Researcher: The target is a TonB C-terminal domain-containing protein from Pseudomonadota, possibly just one domain of it: MNNPAPDYPRLSKRLREEGVVVLELVVHKDGSVSQVEVQRSSGYPRLDKAALAAVRNWRYVPATRNGEAIDYRYRQPIEFSLTRAQQ

The starting binder is a nanobody, numbered sequentially along its chain: EVQLLESGGGLVQAGDSLRLSCAASGRTSSTFLMGWFRQAPGKEREFVAAIERYDDSTYYADSVKGRFTISRDNAKNTVYLQMNSLKPEDTAIYYCAAGLGVPVGGDFYPSNFAYWGQGTQVTVSS

Structure prediction before any mutation:
């Protein structure tokens, strides 16, 4: 999958804001996503917005049932960490 | 990268117990779901059990509920599958798997898991 990580907001880097945001979304039969919403905030709205902006354009491998692709719901944690290479 | 290494498989008689282990190494902080699938000869890989990383929610296929228990030791980055009351139909290669997120709705598909172990054979004789 070619899903780029969210841009780490510059002000968040300066303020040393870190955390994990958990998003909930629908993965469609074609691998696209919709209904992307914050299920659990990182505690920082700026990080939450960065995660939402990135994940809306992500693609996933569709699930299959009996050889046919199906829609499914998925929770996607996104970590923002200054001590790990987040870019 | 995450590497998964299974152990604990073997040959046992019906009614016996086995405990499988799956040690995870590498960039394990990004794995939010760990679980087990199994594949019998000539059949598709089927879901067995899964556990979430931080709230310890557990999930089981109907065929193993009440007999198998999944658990985790966070200090060792290891997930266990305790298999009790084994039956010949439990004979399969058991694969450990790890996912970067968690499917919602109780259905678990191989495509939900990004990392896989090489598998460990469990054979249950009658």
């Amino acid at each position: 999958m070619n899903n780029p990580a969210p841009d780490y907001p510059r002000l968040s880097k300066r303020l040393r804001e870190e955390g994990v945001v958990v998003l909930e979304l629908v993965v469609h039969k074609d691998g696209s996503v919709s209904q992307v919403e914050v299920q659990r905030s990182s505690g920082y709205p700026r990080l939450d917005k960065a995660a939402l902006a990135a994940v809306r354009n992500w693609r996933y491998v569709p699930a299959t049932r009996n050889g046919e692709a199906i829609d499914y719901r998925y929770r996607q944690p996104i970590e923002f960490s200054l001590t790990r290479a987040q870019q | 990268e995450v590497q998964l290494l299974e152990s604990g498989g073997g040959l046992v008689q019906a009614g016996d117990s086995l405990r499988l282990s799956c040690a995870a190494s590498g960039r394990t902080s990004s794995t939010f779901l760990m679980g087990w699938f199994r594949q019998a000869p000539g059949k598709e890989r089927e879901f067995v059990a899964a556990i979430e990383r931080y709230d310890d929610s557990t999930y089981y296929a109907d065929s193993v509920k009440g007999r198998f228990t999944i658990s985790r030791d966070n200090a060792k980055n290891t997930v266990y599958l305790q298999m009790n009351s084994l039956k010949p139909e439990d004979t399969a290669i058991y694969y450990c798997a790890a996912g970067l997120g968690v499917p919602v709705g109780g259905d678990f598909y191989p495509s939900n898991f990004a990392y896989w172990g090489q598998g460990t054979q469990v054979t249950v004789s009658s």

Where does it sit?

Modeller: Its CDR3 runs along a target strand, with binder V102 and V104 pairing backbone to backbone with target R75 and R73. Further along, CDR3 meets the target loop from V61 to R65, while CDR1 and CDR2 contact P77 and R75. The structures are models, and every statement about binding is a prediction drawn from them, not a measurement.

Researcher: Each variant builds on the best design so far, and the substitutions are all in the binder. Take G101D in CDR3, where the glycine backbone hydrogen-bonds to target Y74.

Modeller: It is predicted to weaken binding greatly, and no reliable pose emerges. Glycine lies close against the target strand, probably leaving little room for a side chain. We keep the starting design.

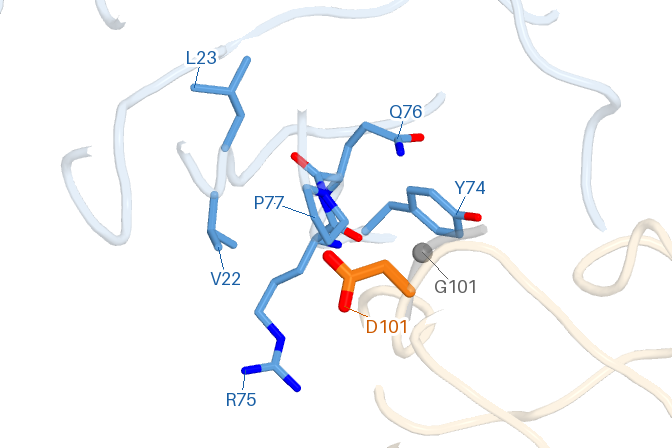
G101D laid onto the earlier pose near target Y74, R75 and Q76, with the old residue gray, the new orange and the target blue. Dashes in these pictures mark polar contacts in a single prediction; some don't hold up in repeat predictions, and the text doesn't count them.

Researcher: What about E52Q with S111L? E52 in CDR2 forms a salt bridge with target R75; S111 in CDR3 rests on V61 and hydrogen-bonds to the P62 backbone.

Modeller: The pair is predicted to weaken binding and is dropped. The pose is uncertain. Glutamine lacks the charge and leucine the hydroxyl, so either could be responsible.

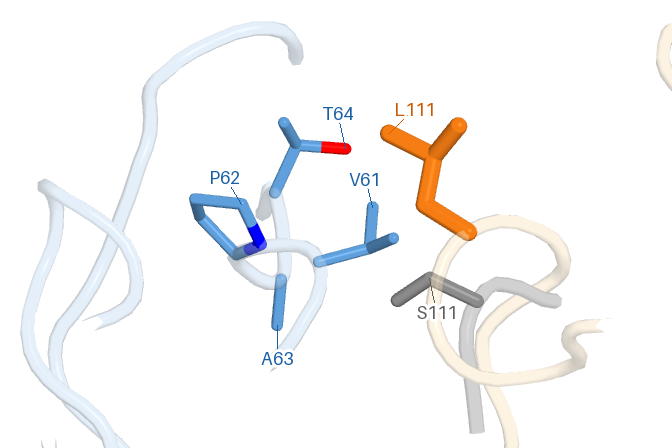
S111L beside target V61, P62, A63 and T64.

Researcher: L100 in CDR3 makes a backbone hydrogen bond to target Q76. What does L100W do?

Modeller: Predicted binding stays about the same, so leucine remains. Tryptophan keeps that bond and reaches target M1, N3 and Y60, but binder V104 and Y109 lose some packing, which may cancel the gain.

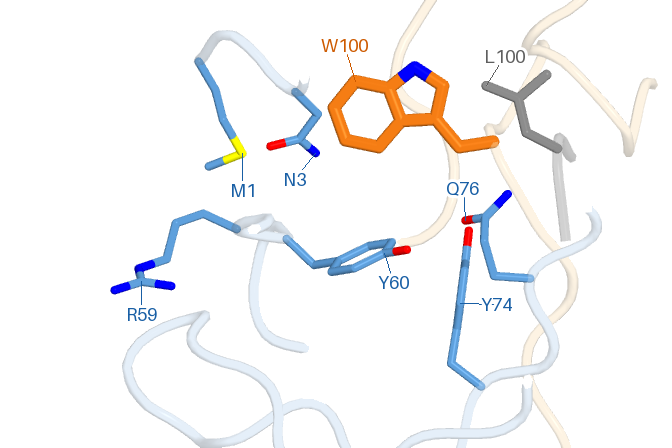
L100W with target M1, N3, Y60 and Q76.

Researcher: And F32Y in CDR1, where the ring lies against target P77?

Modeller: No real change is predicted, and it is not kept. Tyrosine holds P77 and adds a hydrogen bond to the E79 backbone, perhaps worth little more than the bonds to water it replaces.

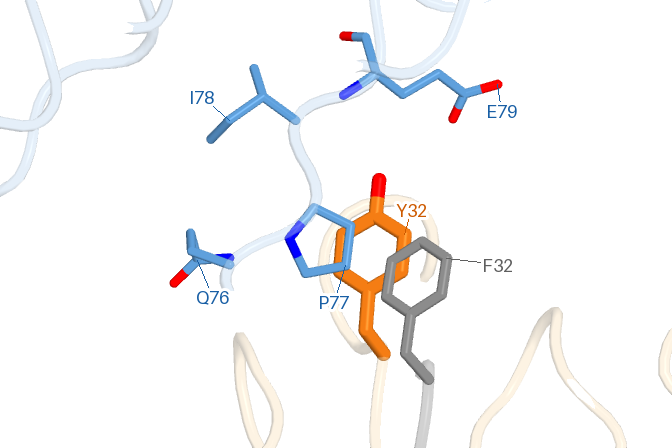
F32Y near target P77 and E79.

Researcher: S29 in CDR1 only grazes target E79 and R84. How does S29T fare?

Modeller: Threonine is predicted to weaken binding sharply and is rejected. There is no dependable pose, and such faint contacts don't explain the result.

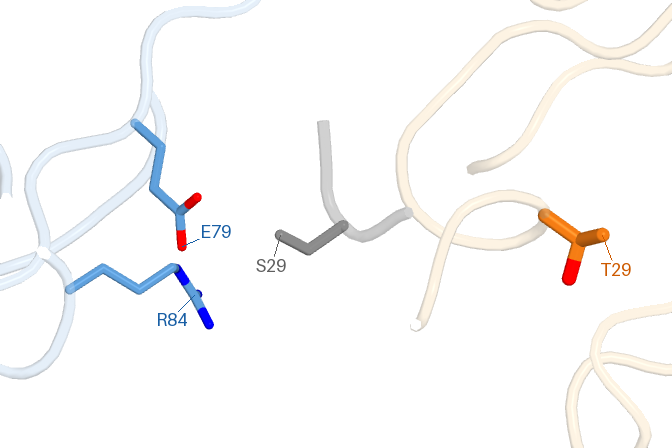
S29T laid onto the earlier pose near target E79 and R84.

Researcher: What about S29G, at that same lightly touching serine?

Modeller: Binding is predicted to hold steady, so serine stays. Glycine still brushes E79, while binder D107 loses its salt bridge to R65 and Y109 its contact with T64. The serine side chain seems dispensable.

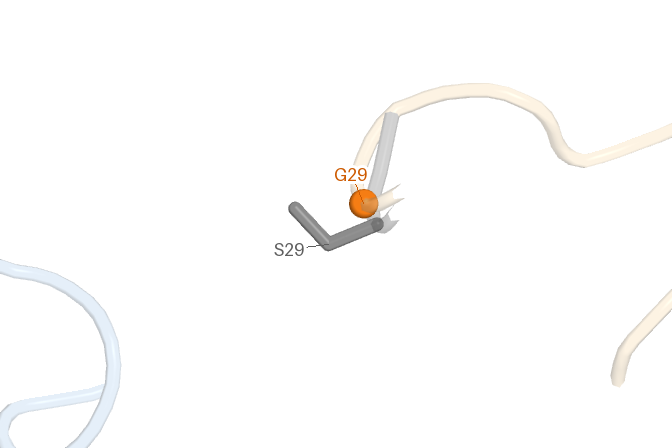
S29G, with the old binder laid onto the new pose and no target residue close enough to draw.

Researcher: Suppose S29A comes with N112Y. In CDR3, N112 skims target Y72 and Y74.

Modeller: Together they are predicted to weaken binding severely, and both are discarded. With no trustworthy pose, the fault cannot be assigned to either.

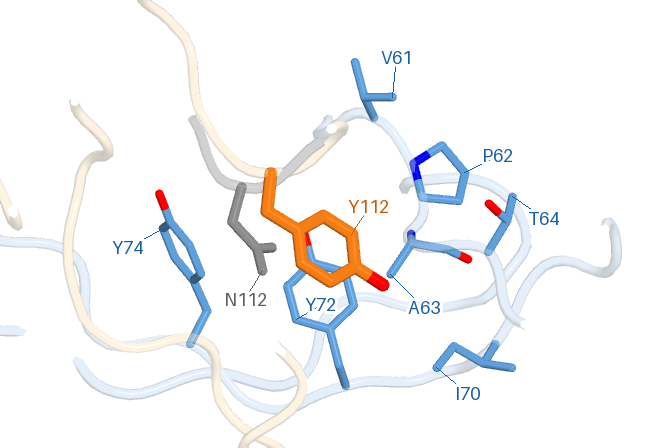
N112Y laid onto the earlier pose near target A63, Y72 and Y74.

Researcher: Y109 in CDR3 packs against target A63, T64 and I70 and hydrogen-bonds to R65. What happens with Y109F?

Modeller: This is predicted to strengthen binding and becomes the best design so far. Phenylalanine packs against A63, R65 and I70. That largely nonpolar surface, including the arginine's carbon chain, probably suits a ring without a hydroxyl.

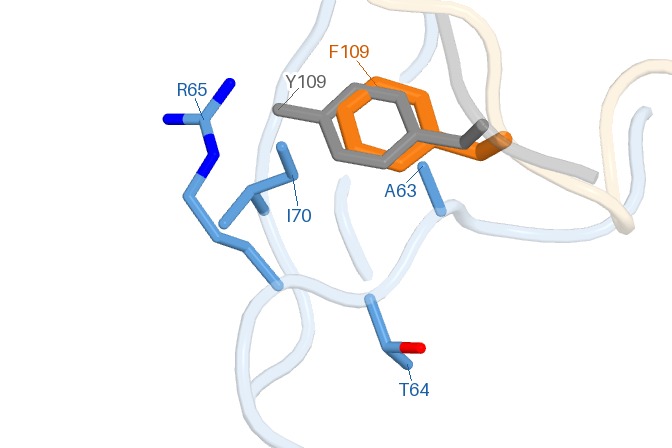
Y109F among target A63, T64, R65 and I70.

Researcher: Consider Y54I with L100M. Y54 in CDR2 hardly reaches target E79, and L100 has its backbone bond to Q76.

Modeller: The variant is predicted to strengthen binding, and both substitutions carry forward. Isoleucine settles against P77, and methionine preserves the Q76 bond. Nonpolar contact with the proline is a plausible reason, though neither substitution is isolated.

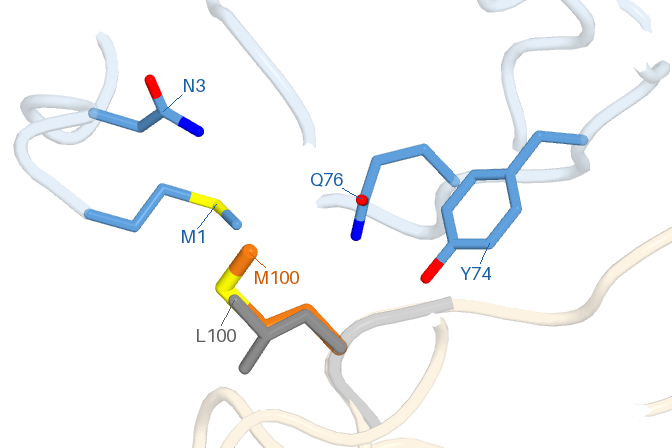
L100M near target M1, N3, Y74 and Q76.

Researcher: How about M100V with P103W? M100 bonds to target Q76 through its backbone, and P103 in CDR3 sits on Y74.

Modeller: They are predicted to weaken binding substantially, so neither stays. Valine keeps the bond and tryptophan spreads across V27, P62, A63, Y72 and Y74. However, binder F109 loses I70 and N112 loses a hydrogen bond to Y72. The large ring may displace its neighbours, although valine could also contribute.

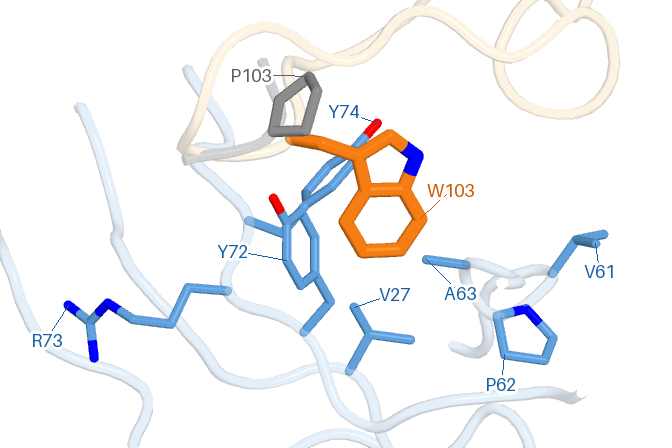
P103W among target V27, P62, A63, Y72 and Y74.

Researcher: And F109P with N112A? Here F109 contacts target A63 and I70, and N112 hydrogen-bonds to Y72.

Modeller: That combination is predicted to weaken binding and is set aside. Proline touches only A63, while the alanine backbone bonds to Y74. Losing the ring's coverage may be the cost, but the two effects are entangled.

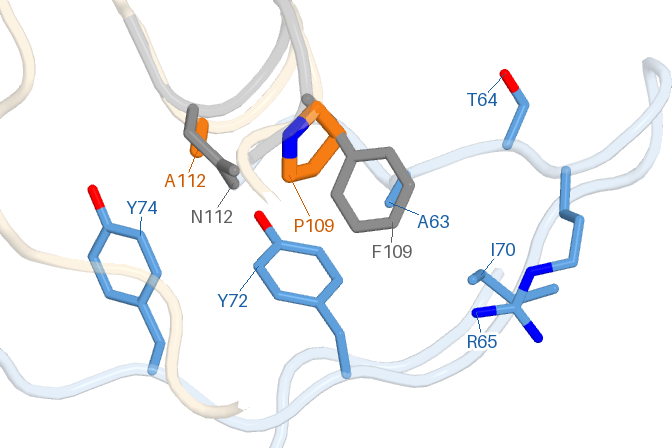
F109P and N112A near target A63, I70, Y72 and Y74.

Researcher: F32 still lies against target P77. What does F32D give?

Modeller: Aspartate is predicted to strengthen binding and joins the best design so far. It keeps P77 and hydrogen-bonds to Q76. Binder M100 now packs against W58 and Y60, and P103 against Y72, although M100, G101 and N112 lose earlier hydrogen bonds. A small polar side chain may both suit Q76 and let CDR3 reseat.

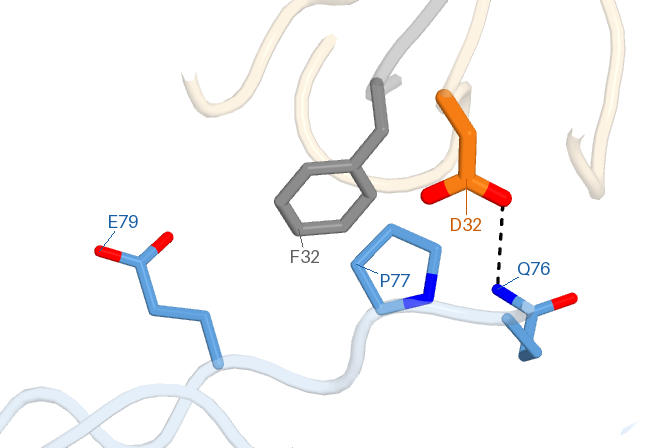
F32D beside target Q76, P77 and E79.

Researcher: What of S111G with N112A? S111 contacts target V61 and the P62 backbone; N112 now packs against and hydrogen-bonds to Y74.

Modeller: The prediction is essentially unchanged, and neither is adopted. Glycine pairs backbone to backbone with T64, and alanine's backbone bonds to Y74. Gains such as binder A114 meeting V61 may be offset by D32 leaving P77 and R53 losing a salt bridge to E79.

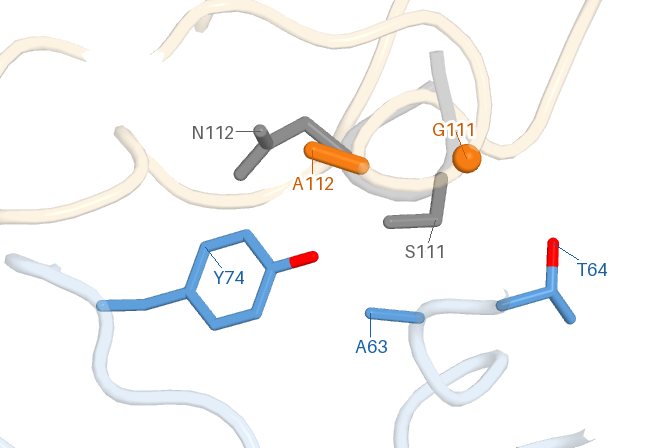
S111G and N112A near target A63, T64 and Y74, with the old binder laid onto the new pose.

Researcher: And S111G with P110R? The serine has those same contacts, while P110 in CDR3 has no consistent target partner.

Modeller: This pairing is predicted to strengthen binding, so both are kept. G111 again bonds to T64 and A114 meets V61, while binder R27 gains a hydrogen bond to the M1 backbone. R110 finds no regular partner either. Replacing proline might free the loop to settle, but the contacts don't establish that.

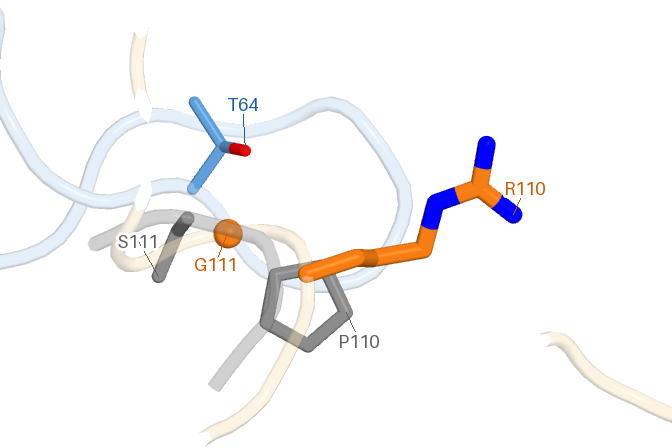
S111G and P110R near target T64, with the old binder laid onto the new pose.

Researcher: Take E52Q with G101E. E52 has its salt bridge to target R75, and G101 now lightly touches Y60, Y74, R75 and Q76.

Modeller: They are predicted to weaken binding heavily and are rejected. The pose shifts: Q52 rests on P77 without the salt bridge, E101 presses against Y60 and Y74, and binder D32 loses its Q76 bond. Lost charge pairing and crowding could both matter.

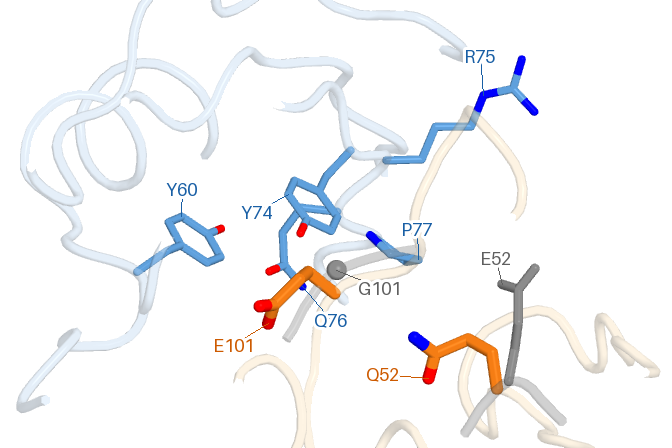
G101E and E52Q with target Y60, Y74, R75 and P77.

Researcher: What does G101N alone do at that lightly touching glycine?

Modeller: It too is predicted to weaken binding greatly, so glycine stays. Asparagine packs against Y60 and Y74, while binder R27 loses M1 and I54 loses E79. Since asparagine is neutral, size or backbone geometry is a likelier problem than charge.

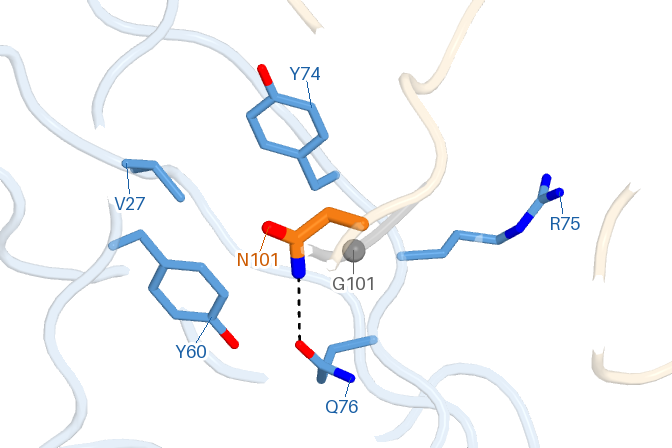
G101N beside target Y60, Y74, R75 and Q76.

Researcher: N112 at this point only skims target A63, Y72 and Y74. How does N112L fare?

Modeller: Leucine is predicted to strengthen binding, giving a new best design so far. It packs against Y72, and its backbone bonds to Y74. A nonpolar side chain probably fits the tyrosine ring better than a loosely engaged amide.

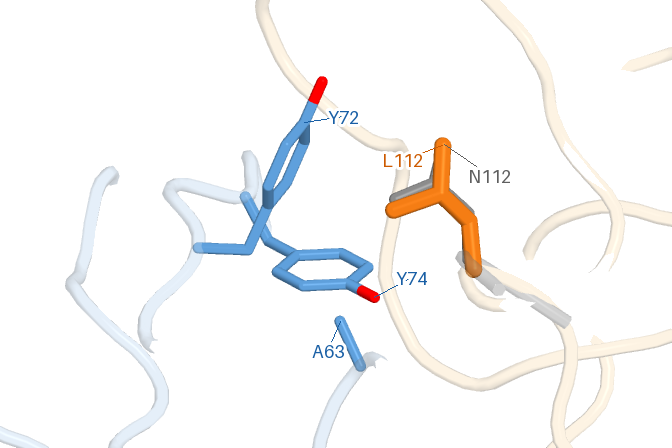
N112L with target A63, Y72 and Y74.

Researcher: With L112 present, the G101 backbone hydrogen-bonds to target Q76. What does G101N do in this setting?

Modeller: Again it is predicted to weaken binding sharply and is dropped. Asparagine meets Y60 and Y74, but the Q76 bond goes, and binder D32 loses both Q76 and P77. The side chain seems to disturb the neighbouring fit, despite a new salt bridge from binder D55 to R75.

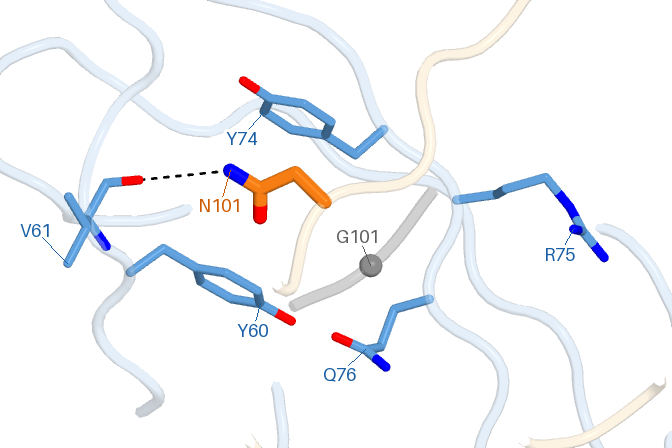
G101N near target Y60, Y74 and Q76.

Researcher: And D32Y with L112A? D32 bonds to target Q76 and touches P77; L112 packs against Y72, with its backbone bonded to Y74.

Modeller: The pair is predicted to weaken binding by a wide margin and is not kept. Y32 lies against Q76 and P77 without the hydrogen bond, and A112 retains Y74 but loses Y72. Each removes a contact associated with an earlier gain, so both may contribute.

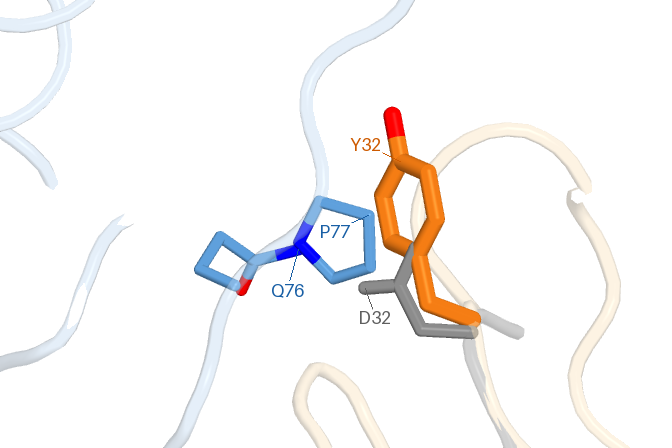
D32Y beside target Q76 and P77.

Researcher: Which design is best overall?

Modeller: The one carrying F32D, Y54I, L100M, Y109F, P110R, S111G and N112L. It has a confidently modelled interface and is predicted to bind far more strongly than the start: EVQLLESGGGLVQAGDSLRLSCAASGRTSSTDLMGWFRQAPGKEREFVAAIERIDDSTYYADSVKGRFTISRDNAKNTVYLQMNSLKPEDTAIYYCAAGMGVPVGGDFFRGLFAYWGQGTQVTVSS

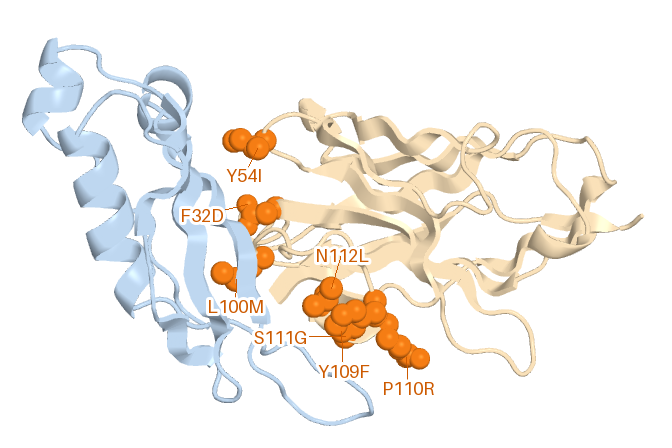
The final complex, target pale blue and binder pale orange, with side chains that differ from the start as orange spheres.

Researcher: So what does this target want from a binder?

Modeller: The predictions favor a CDR3 lying close along the target strand, with glycine at 101 and the backbones of V102 and V104 paired with R75 and R73. Around that, they favor nonpolar side chains: phenylalanine at 109 against R65 and Y72, leucine at 112 against Y72, and proline at 103 against Y72 and Y74. The best design also has M100 on W58 and Y60, I54 on V20, P77 and E79, and G111 bonded to T64, though those substitutions arrive in pairs.

For polar contacts, they favor aspartate at 32 facing Q76, and support keeping E52 opposite R75, although E52 is never changed alone. Avoid aspartate, glutamate or asparagine at 101 and threonine at 29, and be wary of tryptophan at 103 or proline at 109. A larger side chain that touches more of this target can still cost its neighbours their contacts.